# Designing a minibinder against a HIT family protein

Target, a HIT family protein: MACCDIFEVFDEKNNLIKEYEHWKLLVRNRNTTLGNCVAITKRHMENFSDITSEEMKEFAHVVKDVERALKQSFSYDKINYLMLMMKDKHAHFHVIPRYAAPRKFAGTQWTDDEWPKSSHLVKAEVPQEVLRQIKKEIIKNL

Starting binder, 93 residues: DEDEDEDEDDEDFEVELLFDEDEMNEILKTIIKKFKEFAKEMGSKARLFVAKDAEEALNKAIEKYPDDYDTYFYAEYENDDENFFLVLLLEKN

The predicted pose of the binder on its target:
Amino acid sequence: MACCDIFEVFDEKNNLIKEYEHWKLLVRNRNTTLGNCVAITKRHMENFSDITSEEMKEFAHVVKDVERALKQSFSYDKINYLMLMMKDKHAHFHVIPRYAAPRKFAGTQWTDDEWPKSSHLVKAEVPQEVLRQIKKEIIKNL
Amino acid sequence: DEDEDEDEDDEDFEVELLFDEDEMNEILKTIIKKFKEFAKEMGSKARLFVAKDAEEALNKAIEKYPDDYDTYFYAEYENDDENFFLVLLLEKN
């Protein structure tokens, strides 16, 4: 059983923001709101219960980094982390900044249509050039 | 320096089960322990809500702490017969 598909699904080659000891942080190639990221475990694990203490402790540092960067980059109002276990059988958290009002970035207006309700993942494609600009802004503010 | 006393009262990490405690299983206990370790590393007080319905977990968290936390984590746990939904709120200091 191989999990190499998850890094191809999220296009690690183009979307990697930062590699940690146990996690990779990528800009998400399909965004619900501006600045969506995904934190993916480097080790193949199909269940949250399989994540080790060291991996979870490092995730705290990933969260601290991403919150600082996204706050400075896009001024989000709240942030959600979703681990949805039913589709991609490799442990990862979706990182979803939330916005009470629209944002403009990279020629696009971004609206959090579900604010203040819980967010559902909507798979809207984002042009690669827009993703590159989002990634650049996030990296700048790490 | 593993914490083996999972029932120890910890004011900085509170768990609320929105189902009968008799339905707790070892896998779910492991997940809760990992969230506790995460919260300790974040250096934050945390509240964890666990339910058999996603909206119930989220709504209870929002109802009880509507403006106290900027950040929440949502996780799903599914096995053959049971679905559990976890919402963790971190308090900012």

The site had a helical part and a strand part. Binder helix 1 lay across a target surface running from Phe48 to Lys64, with a nonpolar patch formed by Met56, Phe59, Ala60 and Val63. Binder strand 3 paired with the target's backbone at Ile79, Tyr81 and Met83.

All structures and binding effects described here were computed, not measured. Each candidate carried mutations in the binder and was compared with the reference, the best design up to that point, beginning with the starting sequence.

## The paired strand and helix 1

The first candidate changed Tyr72 to Ser, which was predicted to be neutral. Serine gave up the ring's contact with target Asn80 but kept a hydrogen bond to it, along with the backbone pairing to target Ile79 and Tyr81. The ring therefore seemed dispensable. The reference stayed unchanged.

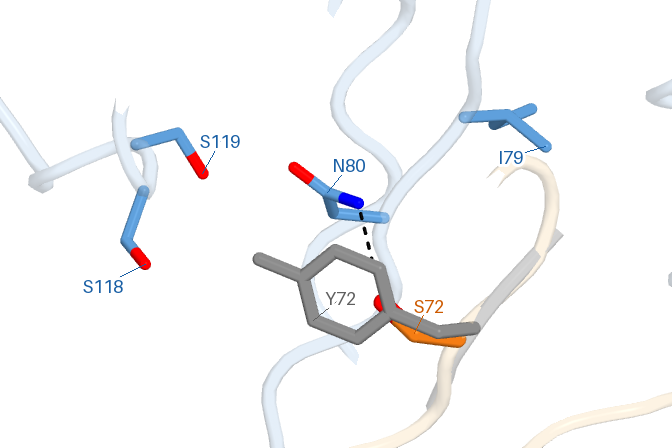
Tyr72 to Ser near target Ile79 and Asn80, with the old side chain gray, the new one orange and target residues blue. Each close-up shows one of several predicted models, with close polar atoms joined by dashes; some don't hold up in repeat predictions, and the text doesn't count them.

Ile31 to His, Phe38 to Pro and Glu41 to Gln together were expected to reduce affinity sharply. No reliable bound arrangement emerged, so the new contacts could not be read. Proline removed the ring that covered the nonpolar patch and tends to disrupt helices, making it a plausible but unproven cause.

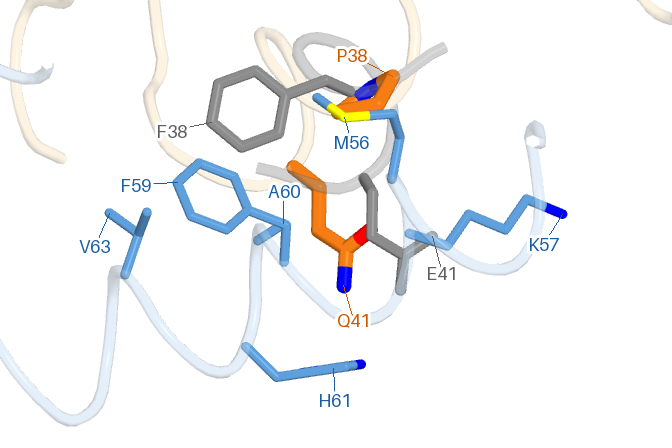
Phe38 to Pro and Glu41 to Gln, with target Met56, Lys57, Phe59, Ala60, His61 and Val63.

With Ile27 to Leu, Lys34 to Tyr and Tyr74 to Arg, predicted affinity decreased. Leu27 settled against target Ser49 as binder Ile31 lost touch with it, and Tyr34 hydrogen-bonded to the target backbone at Ser49 and Ile51. Arg74 lost target Leu84 but reached the backbone of target Ser119. With gains and losses mixed, the contacts did not explain the decline.

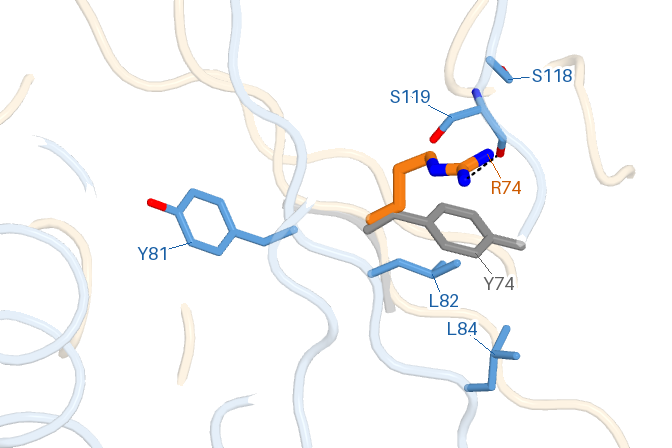
Tyr74 to Arg, with target Tyr81, Leu82, Leu84 and Ser119.

## The rim of the helical face and the strand beside it

Glu41 to Asp alone was computed to be unfavorable. Glutamate had rested against target Lys57 and Ala60 and hydrogen-bonded to target His61, whereas aspartate kept only the backbone bond to target Lys64. The charge was the same, so the shorter side chain probably lacked the necessary reach.

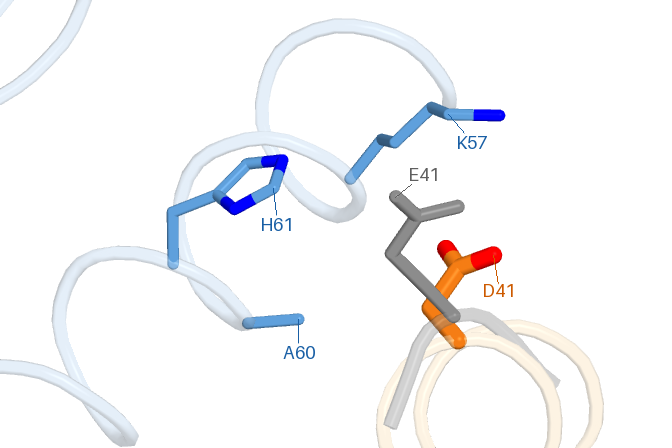
Glu41 to Asp, with target Lys57, Ala60 and His61.

Changing Ala75 to Gly weakened the modelled interaction. Both residues merely grazed target Met83, and the small shifts elsewhere offered no clear explanation. Glycine's flexibility may have made the pairing strand less stable.

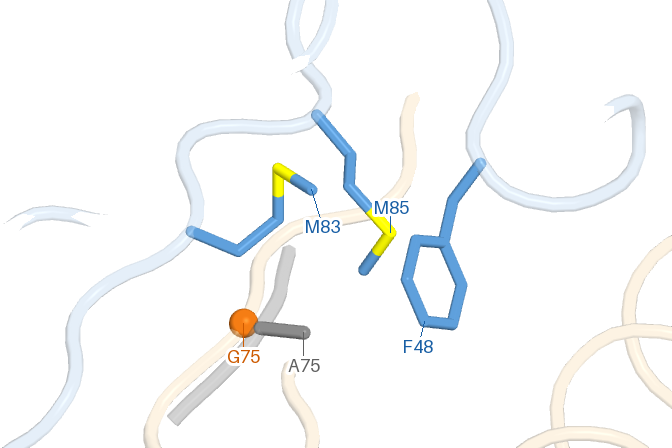
Ala75 to Gly, with target Phe48, Met83 and Met85.

The combination of Ile31 to Phe, Glu41 to Arg and Tyr74 to Ala was predicted to be deleterious. Phe31 kept the same target partners, Phe48 and Ser49. Arg41 lost the bond to target His61 and put a positive charge near target Lys57, a likely repulsion. Ala74 preserved the strand pairing but no longer touched target Leu82 or Leu84. Their separate effects remained unknown.

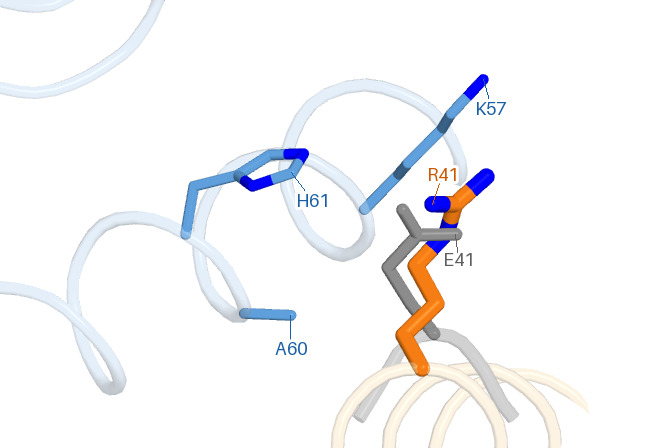
Glu41 to Arg, with target Lys57, Ala60 and His61.

For Phe38 to Trp, Tyr72 to Trp and Phe73 to Leu, predicted affinity fell steeply. Trp38 still covered the nonpolar patch, while Trp72 lost target Asn80. Leu73 withdrew from target Phe59 and Val63, touching target Tyr81 and Phe93 instead. A bulkier ring on the helix and a smaller side chain on the strand may have spoiled their shared fit against the patch.

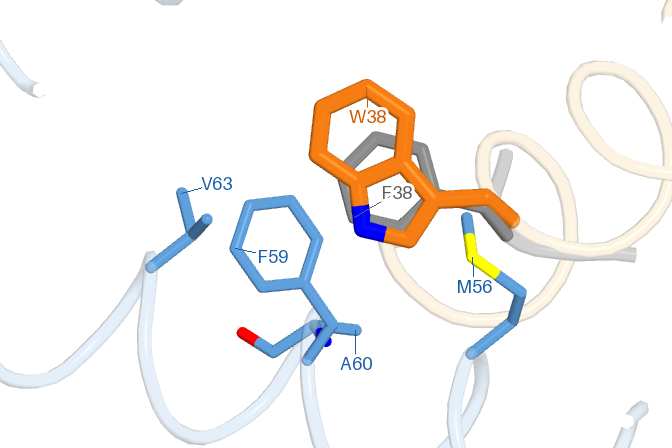
Phe38 to Trp, with target Met56, Phe59, Ala60 and Val63.

## The middle of helix 1

Lys34 to Arg was expected to enhance affinity. Lysine had simply lain against target Thr52 and Met56. Arginine kept those contacts and added hydrogen bonds to target Ser53 and the backbone of target Ile51, probably because its guanidinium group can serve several acceptors at once. Binder Phe35 also gained contact with target Met56. This candidate became the reference.

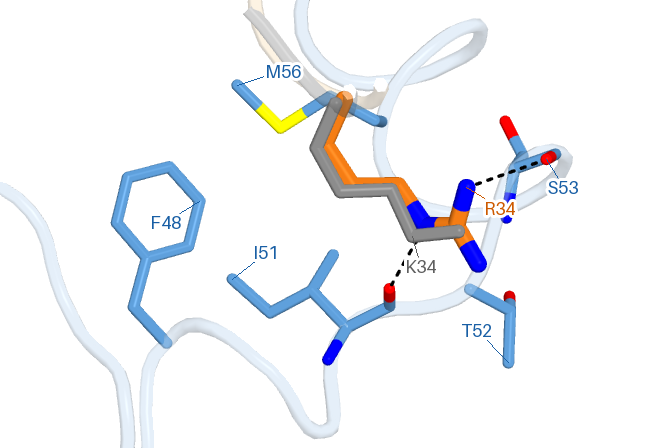
Lys34 to Arg, with target Ile51, Thr52, Ser53 and Met56.

When Phe35 was changed to Gln, the modelled interaction got weaker. Glutamine still touched target Phe48 but lost target Met56. A polar amide was presumably a poor substitute for a ring between these hydrophobic side chains.

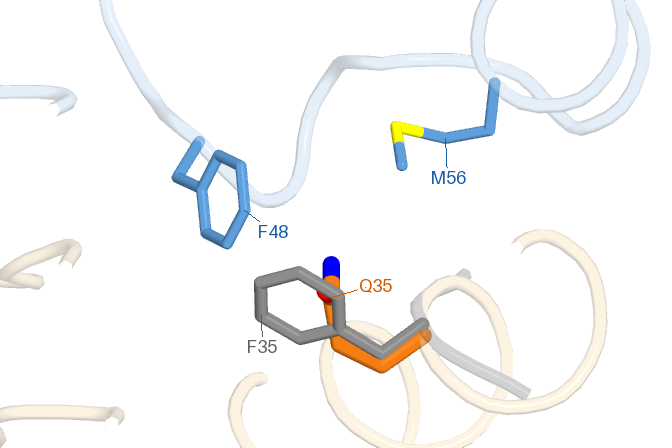
Phe35 to Gln, with target Phe48 and Met56.

Phe38 to Tyr was computed to be strongly unfavorable. Tyrosine touched the same target residues, Met56, Phe59, Ala60 and Val63, so its list of partners did not explain the loss. The added hydroxyl made no hydrogen bond to the target, and burying it in a snug nonpolar site may have been costly.

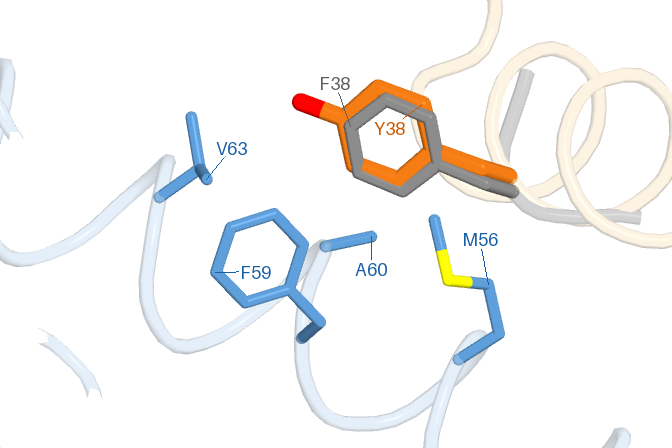
Phe38 to Tyr, with target Met56, Phe59, Ala60 and Val63.

Ile31 to Ser, Phe38 to Val and Glu41 to Gly brought a large decrease in predicted affinity. Ser31 lost target Ser49, Val38 fell short of target Phe59 and Val63, and Gly41 retained only its backbone bond to target Lys64. Shrinking all these side chains probably left the helical face poorly filled.

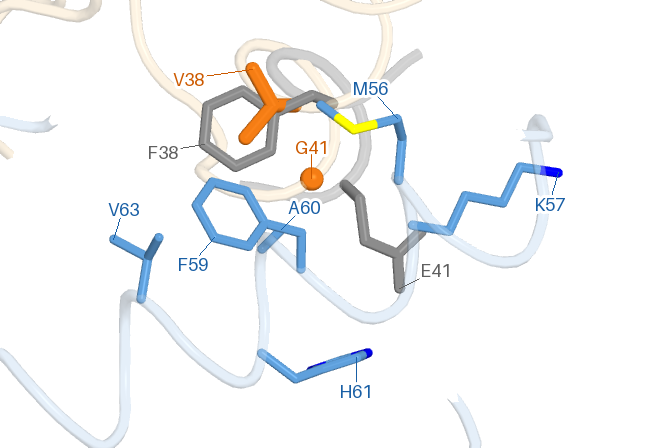
Phe38 to Val and Glu41 to Gly, with target Met56, Lys57, Phe59, Ala60, His61 and Val63.

## Where helix and strand share the surface

Met42 to Tyr, Asp70 to Gln and Tyr72 to Asn left predicted affinity essentially unchanged. Tyr42 traded contact with target Ala60 for a hydrogen bond to target Glu67. Gln70 lost a salt bridge to target Lys78 and the backbone pairing with target Ile79, while Asn72 stayed paired but lost target Asn80. Gains and losses may have cancelled, and the reference was retained.

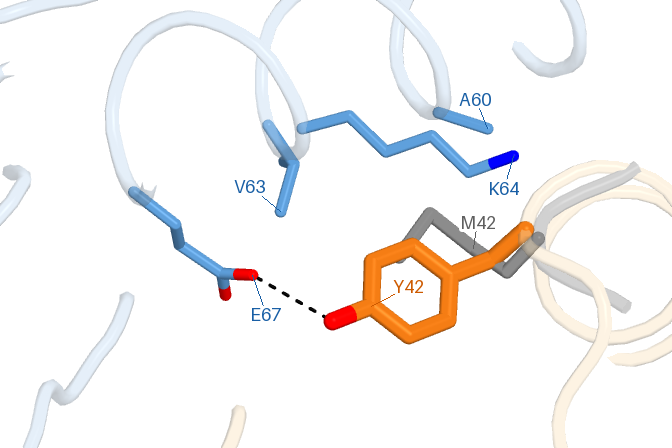
Met42 to Tyr, with target Ala60, Val63, Lys64 and Glu67.

Ile31 to Val, Tyr74 to Thr and Tyr77 to Gln were together predicted to be beneficial. Val31 held on to target Phe48 and Ser49. Thr74 lost target Leu82 and Leu84 but kept the backbone pairing, and its branched side chain generally suits strands. Where Tyr77 had made no lasting contact, Gln77 hydrogen-bonded to both the side chain and backbone of target Ser49. These bonds may have helped, although no mutation was isolated. All three were carried into the new reference.

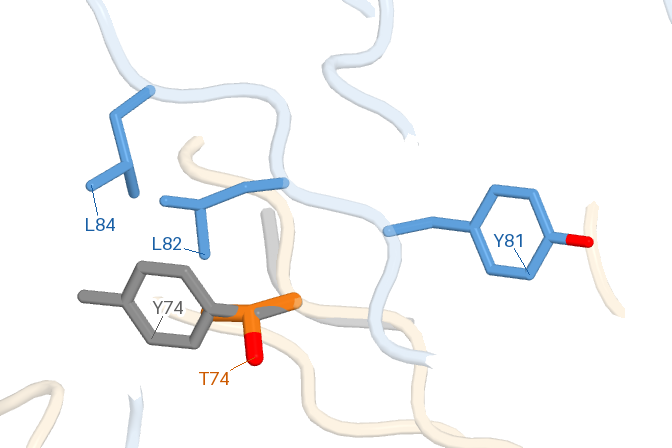
Tyr74 to Thr, with target Tyr81, Leu82 and Leu84.

The candidate combining Arg34 to Glu, Phe35 to Met and Phe38 to Val was expected to reduce affinity greatly. Glu34, an acceptor replacing a donor, lost the hydrogen bonds to target Ile51 and Ser53. Met35 lost target Met56, and Val38 only brushed the nonpolar patch. The polar and hydrophobic anchors of the helix thus appeared to loosen together.

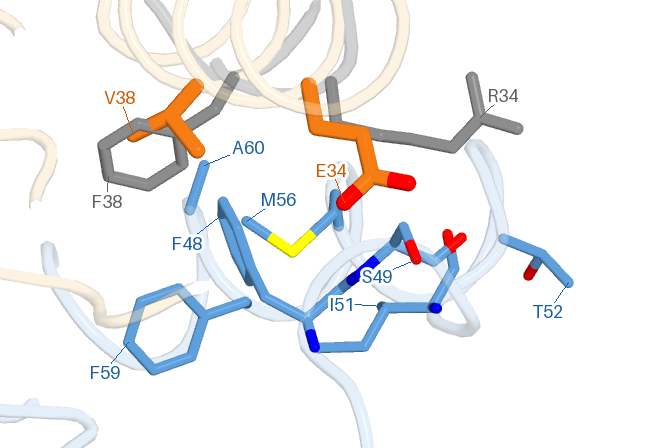
Arg34 to Glu and Phe38 to Val, with target Phe48, Ile51, Thr52, Met56, Phe59 and Ala60.

With Phe38 to Val, Tyr72 to Leu and Gln77 to Tyr, the modelled interaction became much weaker. Val38 reached only target Met56, and restoring Tyr77 removed the bonds to target Ser49. Leu72 kept its backbone pairing. Since position 72 had tolerated serine, the other mutations were the likelier causes.

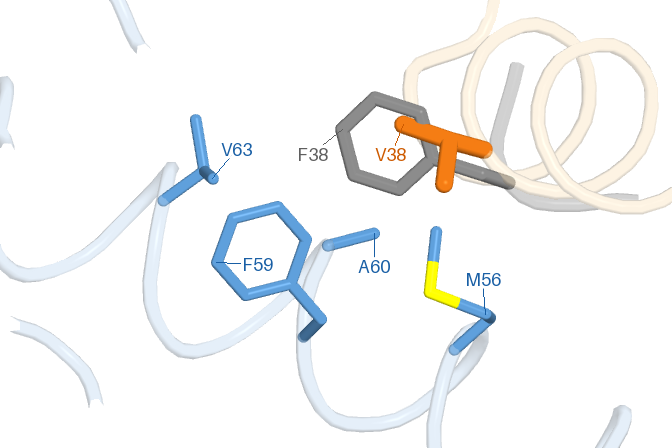
Phe38 to Val, with target Met56, Phe59, Ala60 and Val63.

Arg34 to Ala, Phe73 to Thr and Lys92 to Leu were predicted to be highly deleterious. Ala34 lost the arginine's hydrogen bonds, and position 92 stayed clear of the target. Thr73 left target Phe59 and Val63 and took up the backbone pairing with target Tyr81 and Met83 that had belonged to binder position 74. The strand seemed to have slipped by one residue, perhaps because no ring anchored it.

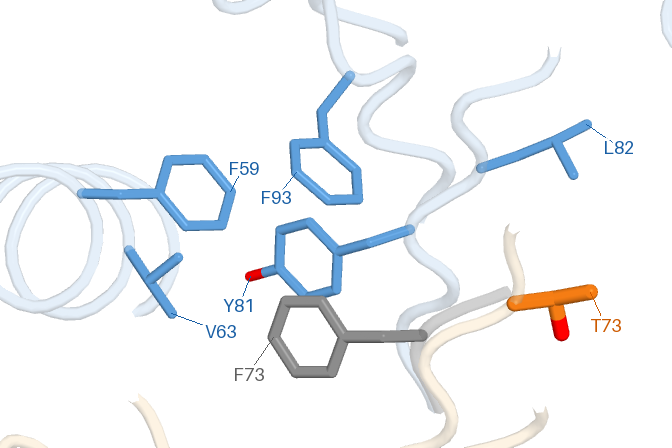
Phe73 to Thr, with target Phe59, Val63, Tyr81, Leu82 and Phe93.

## The assembled interface

The best design carried Ile31 to Val, Lys34 to Arg, Tyr74 to Thr and Tyr77 to Gln. Its interface was modelled with confidence, and its predicted affinity exceeded that of the starting binder.

Final binder: DEDEDEDEDDEDFEVELLFDEDEMNEILKTVIKRFKEFAKEMGSKARLFVAKDAEEALNKAIEKYPDDYDTYFTAEQENDDENFFLVLLLEKN

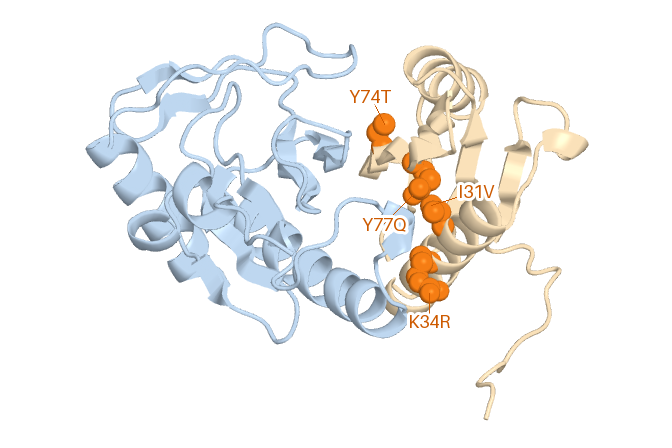
The final complex, with the target pale blue, the binder pale orange and side chains that differ from the start as orange spheres.

## What the target wants from a binder

The predictions favored a hydrophobic center built on binder Phe38, over target Met56, Phe59, Ala60 and Val63. Every candidate that replaced it fared much worse, including the one that only added a hydroxyl. Phenylalanine was also preferred at binder position 35, beside target Phe48 and Met56, and apparently at 73, though that position was changed only in combinations.

Around this center, the predictions favored long polar side chains on the binder: Arg34 for target Ile51 and Ser53, Glu41 for target His61, and probably Gln77 for target Ser49. Along the strand, backbone pairing seemed to matter more than the rings at binder positions 72 and 74, and valine sufficed at position 31 on the helix.

The computed results argued against smaller, bulkier or more polar residues at binder position 38, a polar amide at 35, a shortened acid at 41 and glycine at 75. With less certainty, they also disfavored a positive charge beside target Lys57.